A phenylalanine on a loop, flanked by a threonine and a leucine, sits at the heart of the site on this target, a Rho termination factor N-terminal domain-containing protein from Hyphomicrobiales. The binder is a nanobody. Every structure and outcome here is a model's prediction, untested by experiment.

Target: MSRYTVEITNGTATDAQGTIGYDPPLRTFFLQGFPHPKTDECALWFGTFLEEFLTLESIIKTARAQGYEVRGLKREMILAMLNEAGPPHPPSLGERLGIVR

Starting nanobody: EVQLLESGGGLVQAGDSLRLSCAASGRTFRIHLMGWFRQAPGKEREFVAAIRWDIGLAYYADSVKGRFTISRDNAKNTVYLQMNSLKPEDTAIYYCAAIDGPRRVYYNDEDEYDYWGQGTQVTVSS

Predicted starting complex, target first:
């Protein structure tokens, strides 16, 4: 699982310690930010379930639709996450049907 | 503490539509995901559909894609399953299920779900 620090703004506040990454077991990009000071629960947490965001573009686009902008996403971070995700990877037919590959 | 109440099941003809509802109650319950599973006679319970509560993203089993639509009403803590073009193989007890609070989940794994309804029967005659 890769994690990189990014800046996330919701238009009125900025979290300079936001996290973006890729979750191989869930096969999703994920984005976390704006932790609650007492509970540590993030107000922003996309990419929590299986194949929720298969592409980096999709999670960034969804974040924007919900009022969040991600900044400071560097080229080496992008390349590392894409390498970890690999080529587009739908569930294999065997996984979908309960048979091995 | 948390209760899920399904409604809307019944007996219909192949090709008909039905709409299932599932209302969640519980004062401290923070819905992360709600979904539907079904169990046909003699078979294992299987995933049907799930919806991410806060943003409305929906996921479907391949067998129901294009025919079923999951939706939710945040104000009523209610999830819906619109089932169109019903087939005899859709005959099953349909269970509503919910995940409490944000966490990493396999939405299609029944063991991930914290709360379950009692189920509602859907019977599709040919």
């Amino acid at each position: 699982m890769s994690r990189y620090t990014v800046e996330i703004t919701n238009g009125t506040a900025t979290d300079a310690q936001g996290t973006i990454g890729y979750d191989p077991p869930l096969r999703t990009f994920f984005l976390q930010g704006f932790p609650h000071p007492k509970t540590d629960e993030c107000a922003l947490w996309f990419g929590t379930f299986l194949e929720e965001f298969l592409t980096l573009e999709s999670i960034i686009k969804t974040a924007r639709a919900q009022g969040y902008e991600v900044r400071g996403l560097k080229r080496e971070m992008i390349l590392a996450m894409l390498n970890e995700a690999g080529p587009p990877h739908p569930p294999s037919l065997g996984e979908r049907l309960g048979i091995v590959r | 503490e948390v209760q899920l109440l399904e409604s809307g099941g019944g007996l219909v003809q192949a090709g008909d539509s039905l709409r299932l509802s599932c209302a969640a109650s519980g004062r401290t319950f923070r819905i992360h995901l709600m979904g539907w599973f079904r169990q046909a006679p003699g078979k294992e319970r299987e995933f049907v559909a799930a919806i991410r509560w806060d943003i409305g993203l929906a996921y479907y089993a391949d067998s129901v894609k294009g025919r079923f639509t999951i939706s939710r009403d945040n104000a009523k803590n209610t999830v819906y399953l619109q089932m169109n073009s019903l087939k005899p193989e859709d005959t099953a007890i349909y269970y509503c299920a919910a995940i409490d609070g944000p966490r990493r989940v396999y939405y299609n794994d029944e063991d991930e779900y914290d709360y379950w309804g009692q189920g509602t029967q859907v019977t599709v005659s040919s």

Numbering runs sequentially along each chain, without an antibody scheme. All three binder CDR loops touch that phenylalanine, the target's F49. Each trial mutates the working design, the best binder so far.

## Trial 1: positions 57 and 112

In CDR2, L57 rests against the target's F53, while E112 in CDR3 has no lasting contact. Is the L57->I/E112->D variant predicted to hold on as well as before? Yes, and even better, so it becomes the working design. I57 still meets F53, and D112 forms a salt bridge with the target's R101. Either mutation could be responsible.

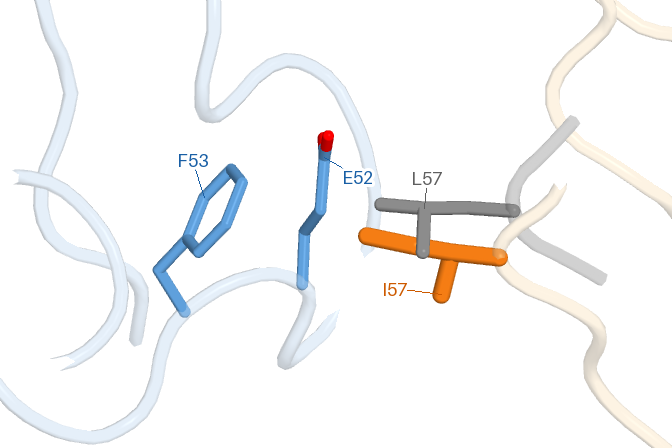
L57->I beside the target's E52 and F53, with the old side chain gray, the new one orange and target residues blue. Dashes in these pictures mark polar contacts in a single prediction; only those that persist from model to model count as bonds in the text.

## Trial 2: position 104

R104 in CDR3 pairs with the target's D23 and lies against L26 and W45. What does R104->H do to predicted affinity? It lowers it sharply, and R104 stays. No reliable bound structure emerges. Histidine, shorter and mostly neutral, probably replaces neither arginine's reach nor its charge.

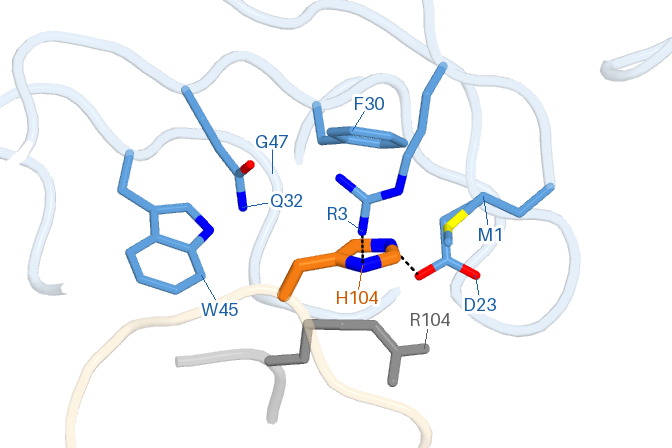
R104->H near the target's D23, F30 and W45.

## Trial 3: position 104

Now R104->N alters that same partner of the target's D23, L26 and W45. Will the target be bound less tightly in the model? Yes, far less, and the mutation is dropped. The complex is again uncertain. Asparagine can hydrogen-bond, but seems too small to cover this largely hydrophobic patch.

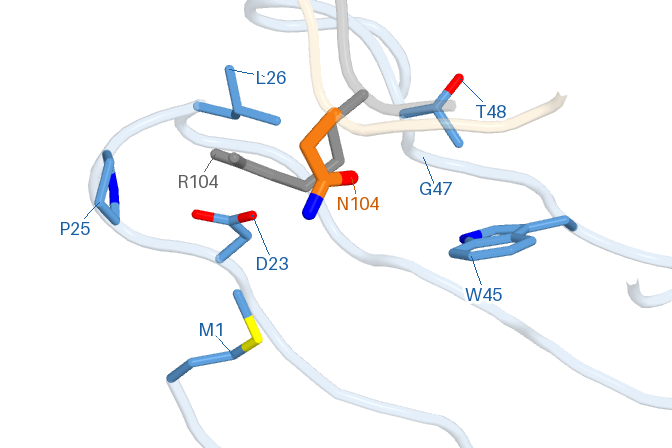
R104->N near the target's D23, L26 and W45.

## Trial 4: positions 52 and 105

R52 in CDR2 touches the target's F46 and F49, hydrogen-bonds to T48 and the W45 backbone, and pairs with E52. V105 in CDR3 touches F49 and bonds backbone to backbone with T48 and L50. Does R52->K/V105->A weaken the predicted hold? No, it becomes firmer, and both mutations carry forward.

K52 keeps the target's F49 and E52 but loses F46 and the hydrogen bonds; A105 keeps F49 and T48. The binder's I55 and I99 newly reach the target's T62 and F49, respectively. Perhaps smaller side chains let the loops settle differently.

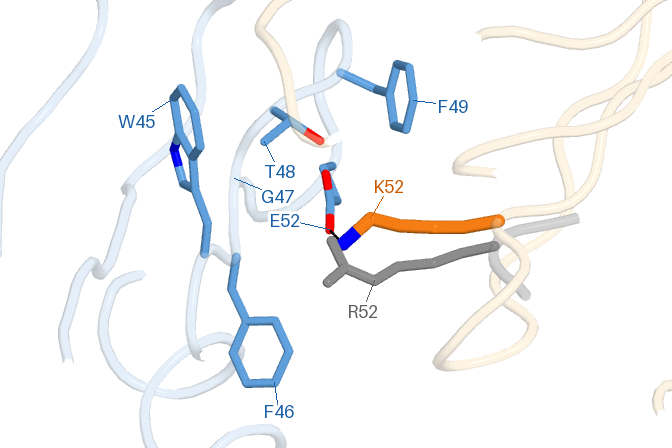
R52->K among the target's W45, F46, T48, F49 and E52.

## Trial 5: positions 33 and 106

L33 in CDR1 touches the target's F49. Y106 in CDR3 lies against L26 and L50 and hydrogen-bonds to the P25 backbone. Does L33->E/Y106->W reduce predicted affinity? Yes, it does, so neither is kept. W106 covers P25, L26 and L50 without that bond, E33 puts a charge against F49, and the binder's I57 leaves F53. Either mutation might be costly.

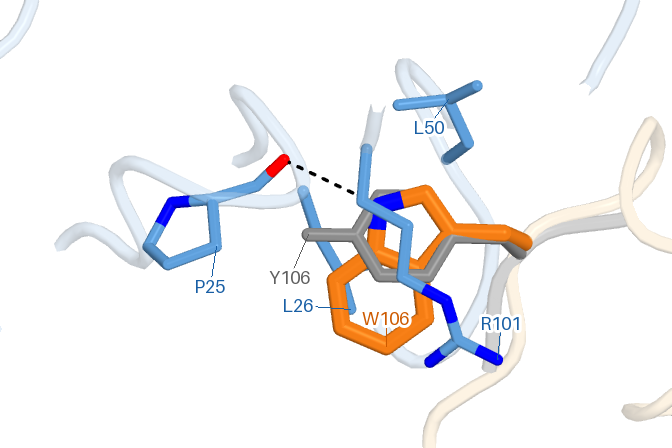
Y106->W beside the target's P25, L26 and L50.

## Trial 6: position 105

A105 touches the target's F49 and bonds to the T48 backbone. Predicted gain, loss or no change from A105->V? A large loss, so alanine remains. The model cannot place the binder with confidence. Valine is accommodated in the starting design, but alongside K52 the smaller alanine appears to matter greatly.

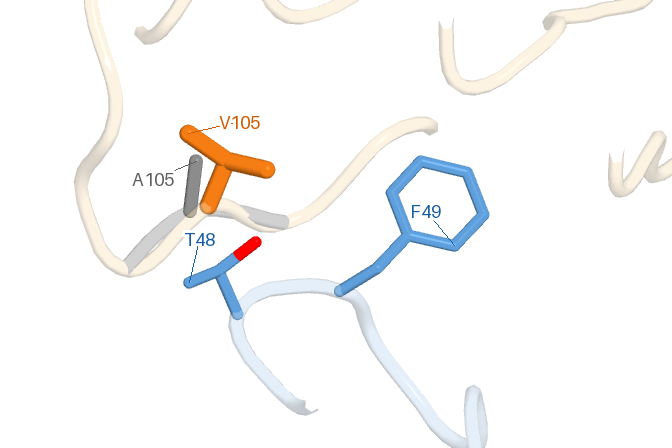
A105->V beside the target's T48 and F49.

## Trial 7: position 105

A105->I changes the same neighbor of the target's T48 and F49. Is this variant expected to hold on as well as before? No, far less well, and it is set aside. No dependable complex forms. Branched side chains may crowd a spot where the two backbones come close.

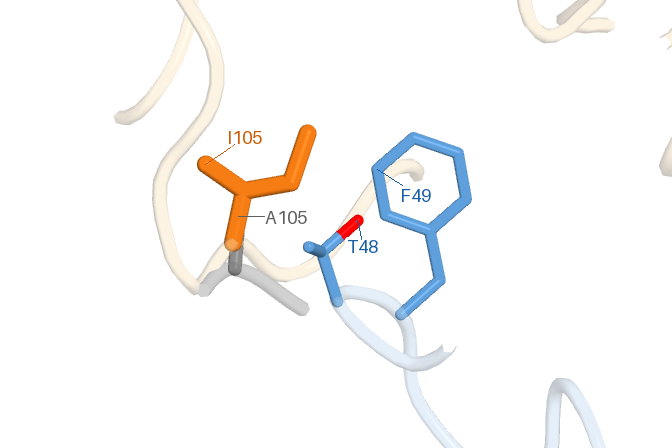
A105->I beside the target's T48 and F49.

## Trial 8: positions 102 and 109

In CDR3, P102 rests on the target's W45, and D109 has no persistent partner. What does P102->R/D109->N do to computed affinity? It falls steeply, and the working design stands. With no trustworthy structure, the cause is unclear, though losing proline may loosen the loop.

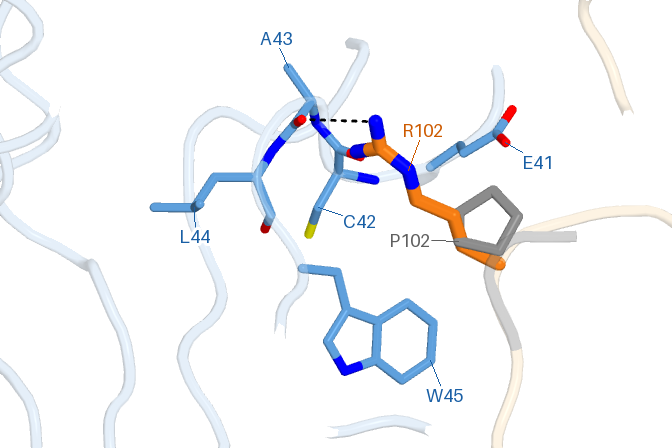
P102->R near the target's E41, C42 and W45.

## Trial 9: position 107

Y107 in CDR3 lies against the target's L50. Will the target be bound less tightly after Y107->Q? No, far more tightly by prediction, and Q107 joins the working design. Glutamine touches both F49 and L50 and hydrogen-bonds to the L50 backbone. The binder's K52 also gains a bond to T48, and P102 reaches E41. A slim side chain ending in an amide seems to fit this edge better than a ring.

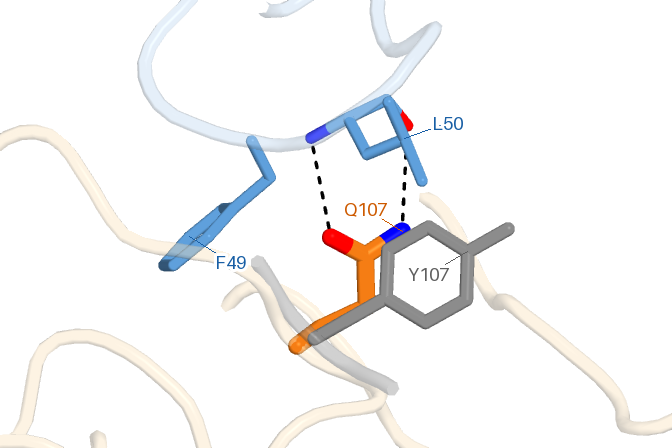
Y107->Q beside the target's F49 and L50.

## Trial 10: positions 54 and 107

D54 in CDR2 only grazes the target's W45, F46 and Q66, while Q107 engages F49 and L50. Might D54->N/Q107->R loosen the modelled hold? Yes, severely, and both are discarded. The binding arrangement is uncertain. Each mutation makes the binder more positive, but this trial cannot separate their effects.

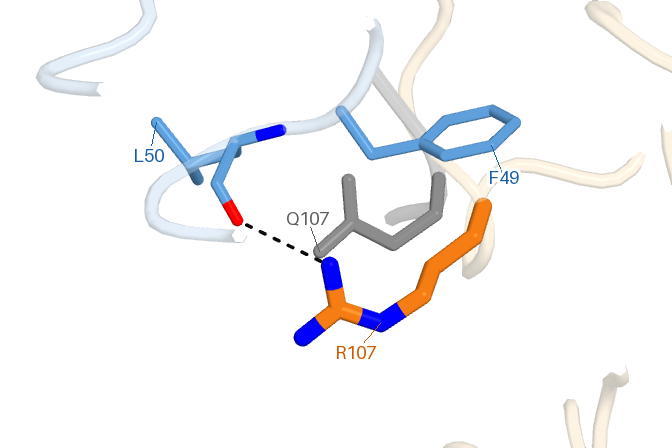
Q107->R beside the target's F49 and L50.

## Trial 11: positions 57 and 106

I57 touches the target's F53; Y106 bonds to the P25 backbone and touches L26, L50 and R101. Does I57->T/Y106->F reduce predicted affinity? Yes, and the working design is unchanged. T57 has no steady contact, and F106, lacking the hydroxyl, covers P25, L26 and L50 without the bond. The binder's K52 and I55 also shed contacts. Both hydrophobic and polar losses may contribute.

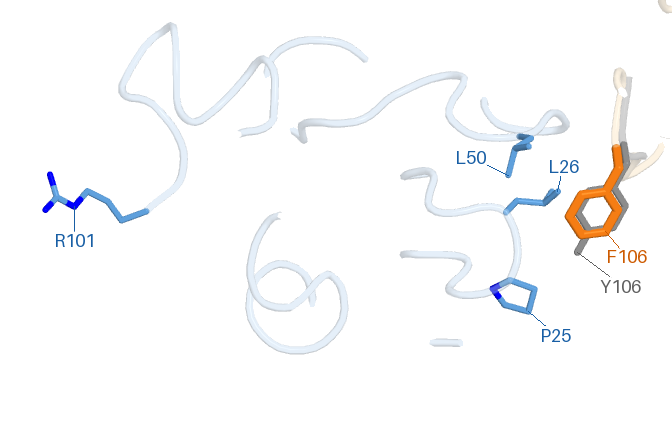
Y106->F among the target's P25, L26, L50 and R101.

## Trial 12: position 107

Q107 touches the target's F49 and L50 and bonds to the latter's backbone. Gain, loss or no change from Q107->I? A large predicted loss, so glutamine stays. No convincing complex appears. Isoleucine's side chain cannot hydrogen-bond, and its branched shape may fit poorly.

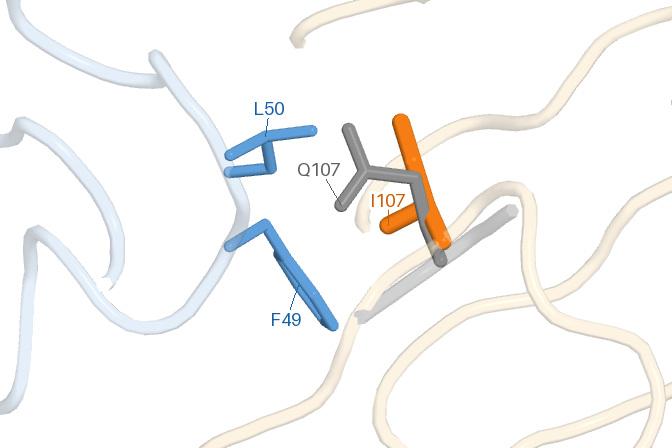
Q107->I beside the target's F49 and L50.

## Trial 13: positions 102 and 106

P102 touches the target's E41 and W45, and Y106 bonds to the P25 backbone. Is the P102->Y/Y106->F variant predicted to hold on as well as before? No, far less well, and it is rejected. Y102 keeps only W45, and F106 again lacks the bond. The binder's H32 loses its bond to T48, while K52 and R104 lose contacts with W45. Replacing proline may disturb the neighboring loops, though its share is not isolated.

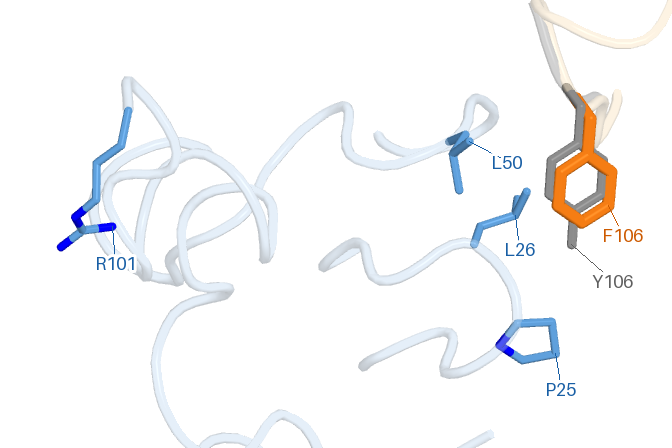
Y106->F next to the target's P25, L26 and L50.

## Trial 14: position 52

K52 now bonds to the target's T48 and W45 backbone, touches F49 and pairs with E52. What does K52->R do to predicted affinity? It raises it, and arginine returns to the working design. R52 retains those interactions and adds F46. The binder's Y59 gains F49, although I55 loses F53 and T62. Arginine's flat tip probably suits the aromatic surroundings, suggesting that alanine drove the gain in trial 4.

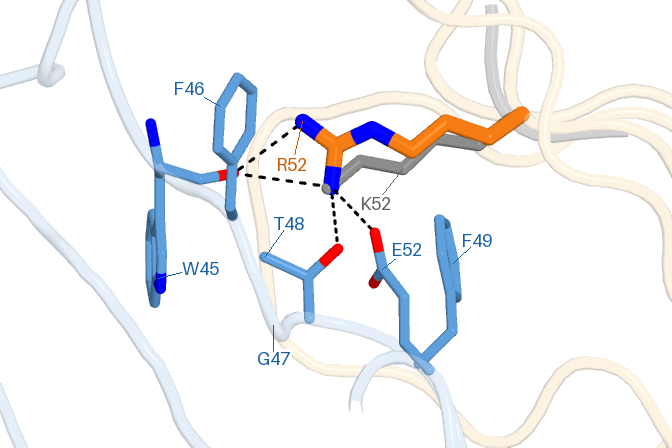
K52->R among the target's W45, F46, T48, F49 and E52.

## Trial 15: positions 102 and 106

P102 lies against the target's E41 and W45; Y106 covers P25, L26 and L50 and bonds to P25. Will the target be bound less tightly after P102->G/Y106->V? Yes, far less in the model, and neither is retained. G102 merely brushes W45, and V106 reaches only L50. The smaller residues likely leave hydrophobic surface uncovered.

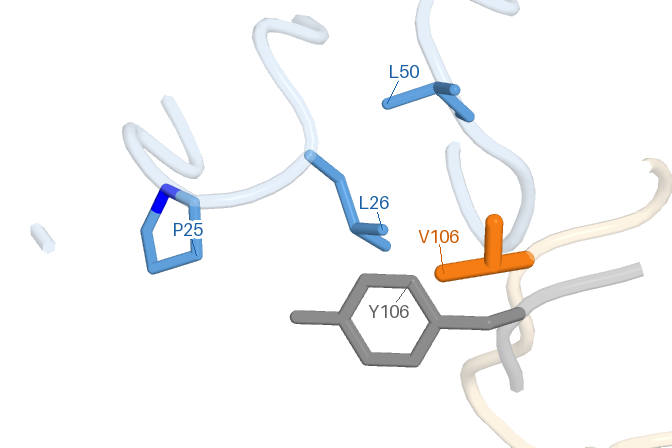
Y106->V near the target's P25, L26 and L50.

## Trial 16: position 107

Q107->R, this time alone, replaces the glutamine that meets the target's F49 and L50. Does it weaken the predicted hold? Yes, greatly, so Q107 remains. R107 still touches L50 and bonds to its backbone, but loses F49. The bond alone thus seems insufficient, and the contacts only partly explain so large a drop.

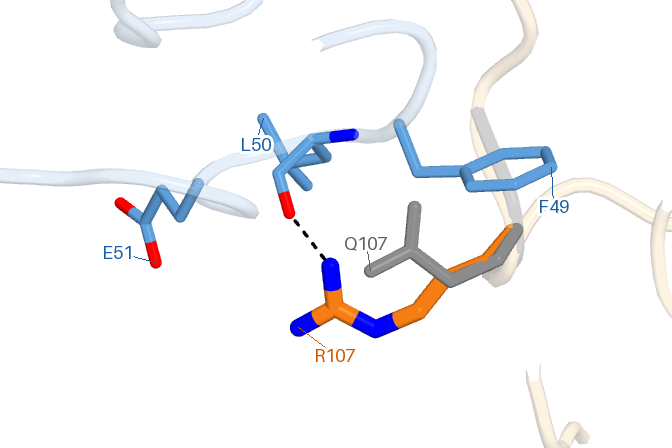
Q107->R near the target's F49, L50 and E51.

## Trial 17: positions 55 and 104

I55 in CDR2 touches the target's F46 and Q66; R104 pairs with D23 and touches M1, L26 and W45. Does I55->L/R104->F reduce computed affinity? Yes, and the pair is dropped. L55 adds T62, while F104 adds F30 and T48 but loses the salt bridge. Broader packing may not repay the lost charge, though L55 could also contribute.

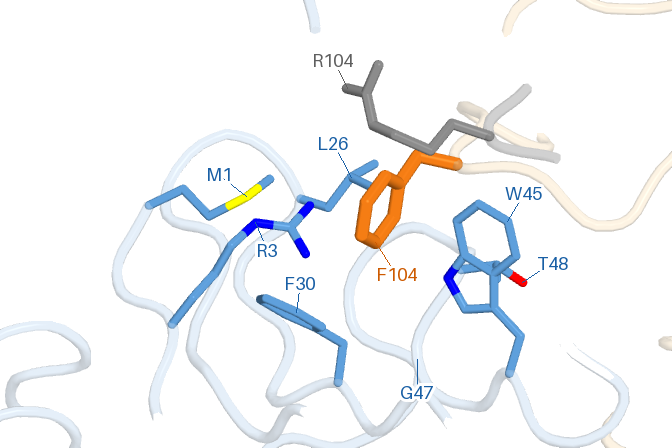
R104->F among the target's M1, L26, F30, W45 and T48.

## What the predictions favor

The best design overall comes from trial 14 and carries L57->I/V105->A/Y107->Q/E112->D. It is predicted to bind far better than the start, with a confidently modelled interface.

Final nanobody: EVQLLESGGGLVQAGDSLRLSCAASGRTFRIHLMGWFRQAPGKEREFVAAIRWDIGIAYYADSVKGRFTISRDNAKNTVYLQMNSLKPEDTAIYYCAAIDGPRRAYQNDEDDYDYWGQGTQVTVSS

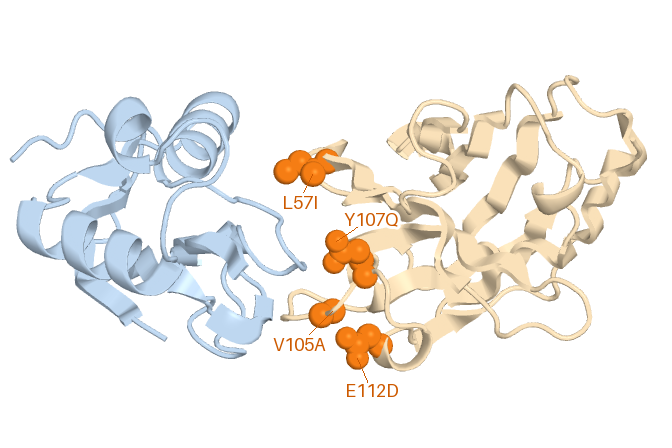
The final complex, with the target pale blue, the binder pale orange and side chains differing from the start as orange spheres.

The predictions favor a binder that surrounds the target's F49 and hydrogen-bonds to the nearby backbone. On the binder, that means a small alanine at 105, glutamine at 107, and arginine at 52 to reach the target's aromatic rings and E52. Arginine at 104 supplies both length and a charge for the target's D23.

With less certainty, since these positions change only in pairs, they favor proline at 102 against the target's W45, tyrosine at 106 for the P25 backbone, and hydrophobic residues at 33, 55 and 57. The binder's R30, H32 and Y59 also make contacts but are never varied. The choices to avoid are branched side chains at 105, short polar ones at 104, and tyrosine, isoleucine or arginine at 107.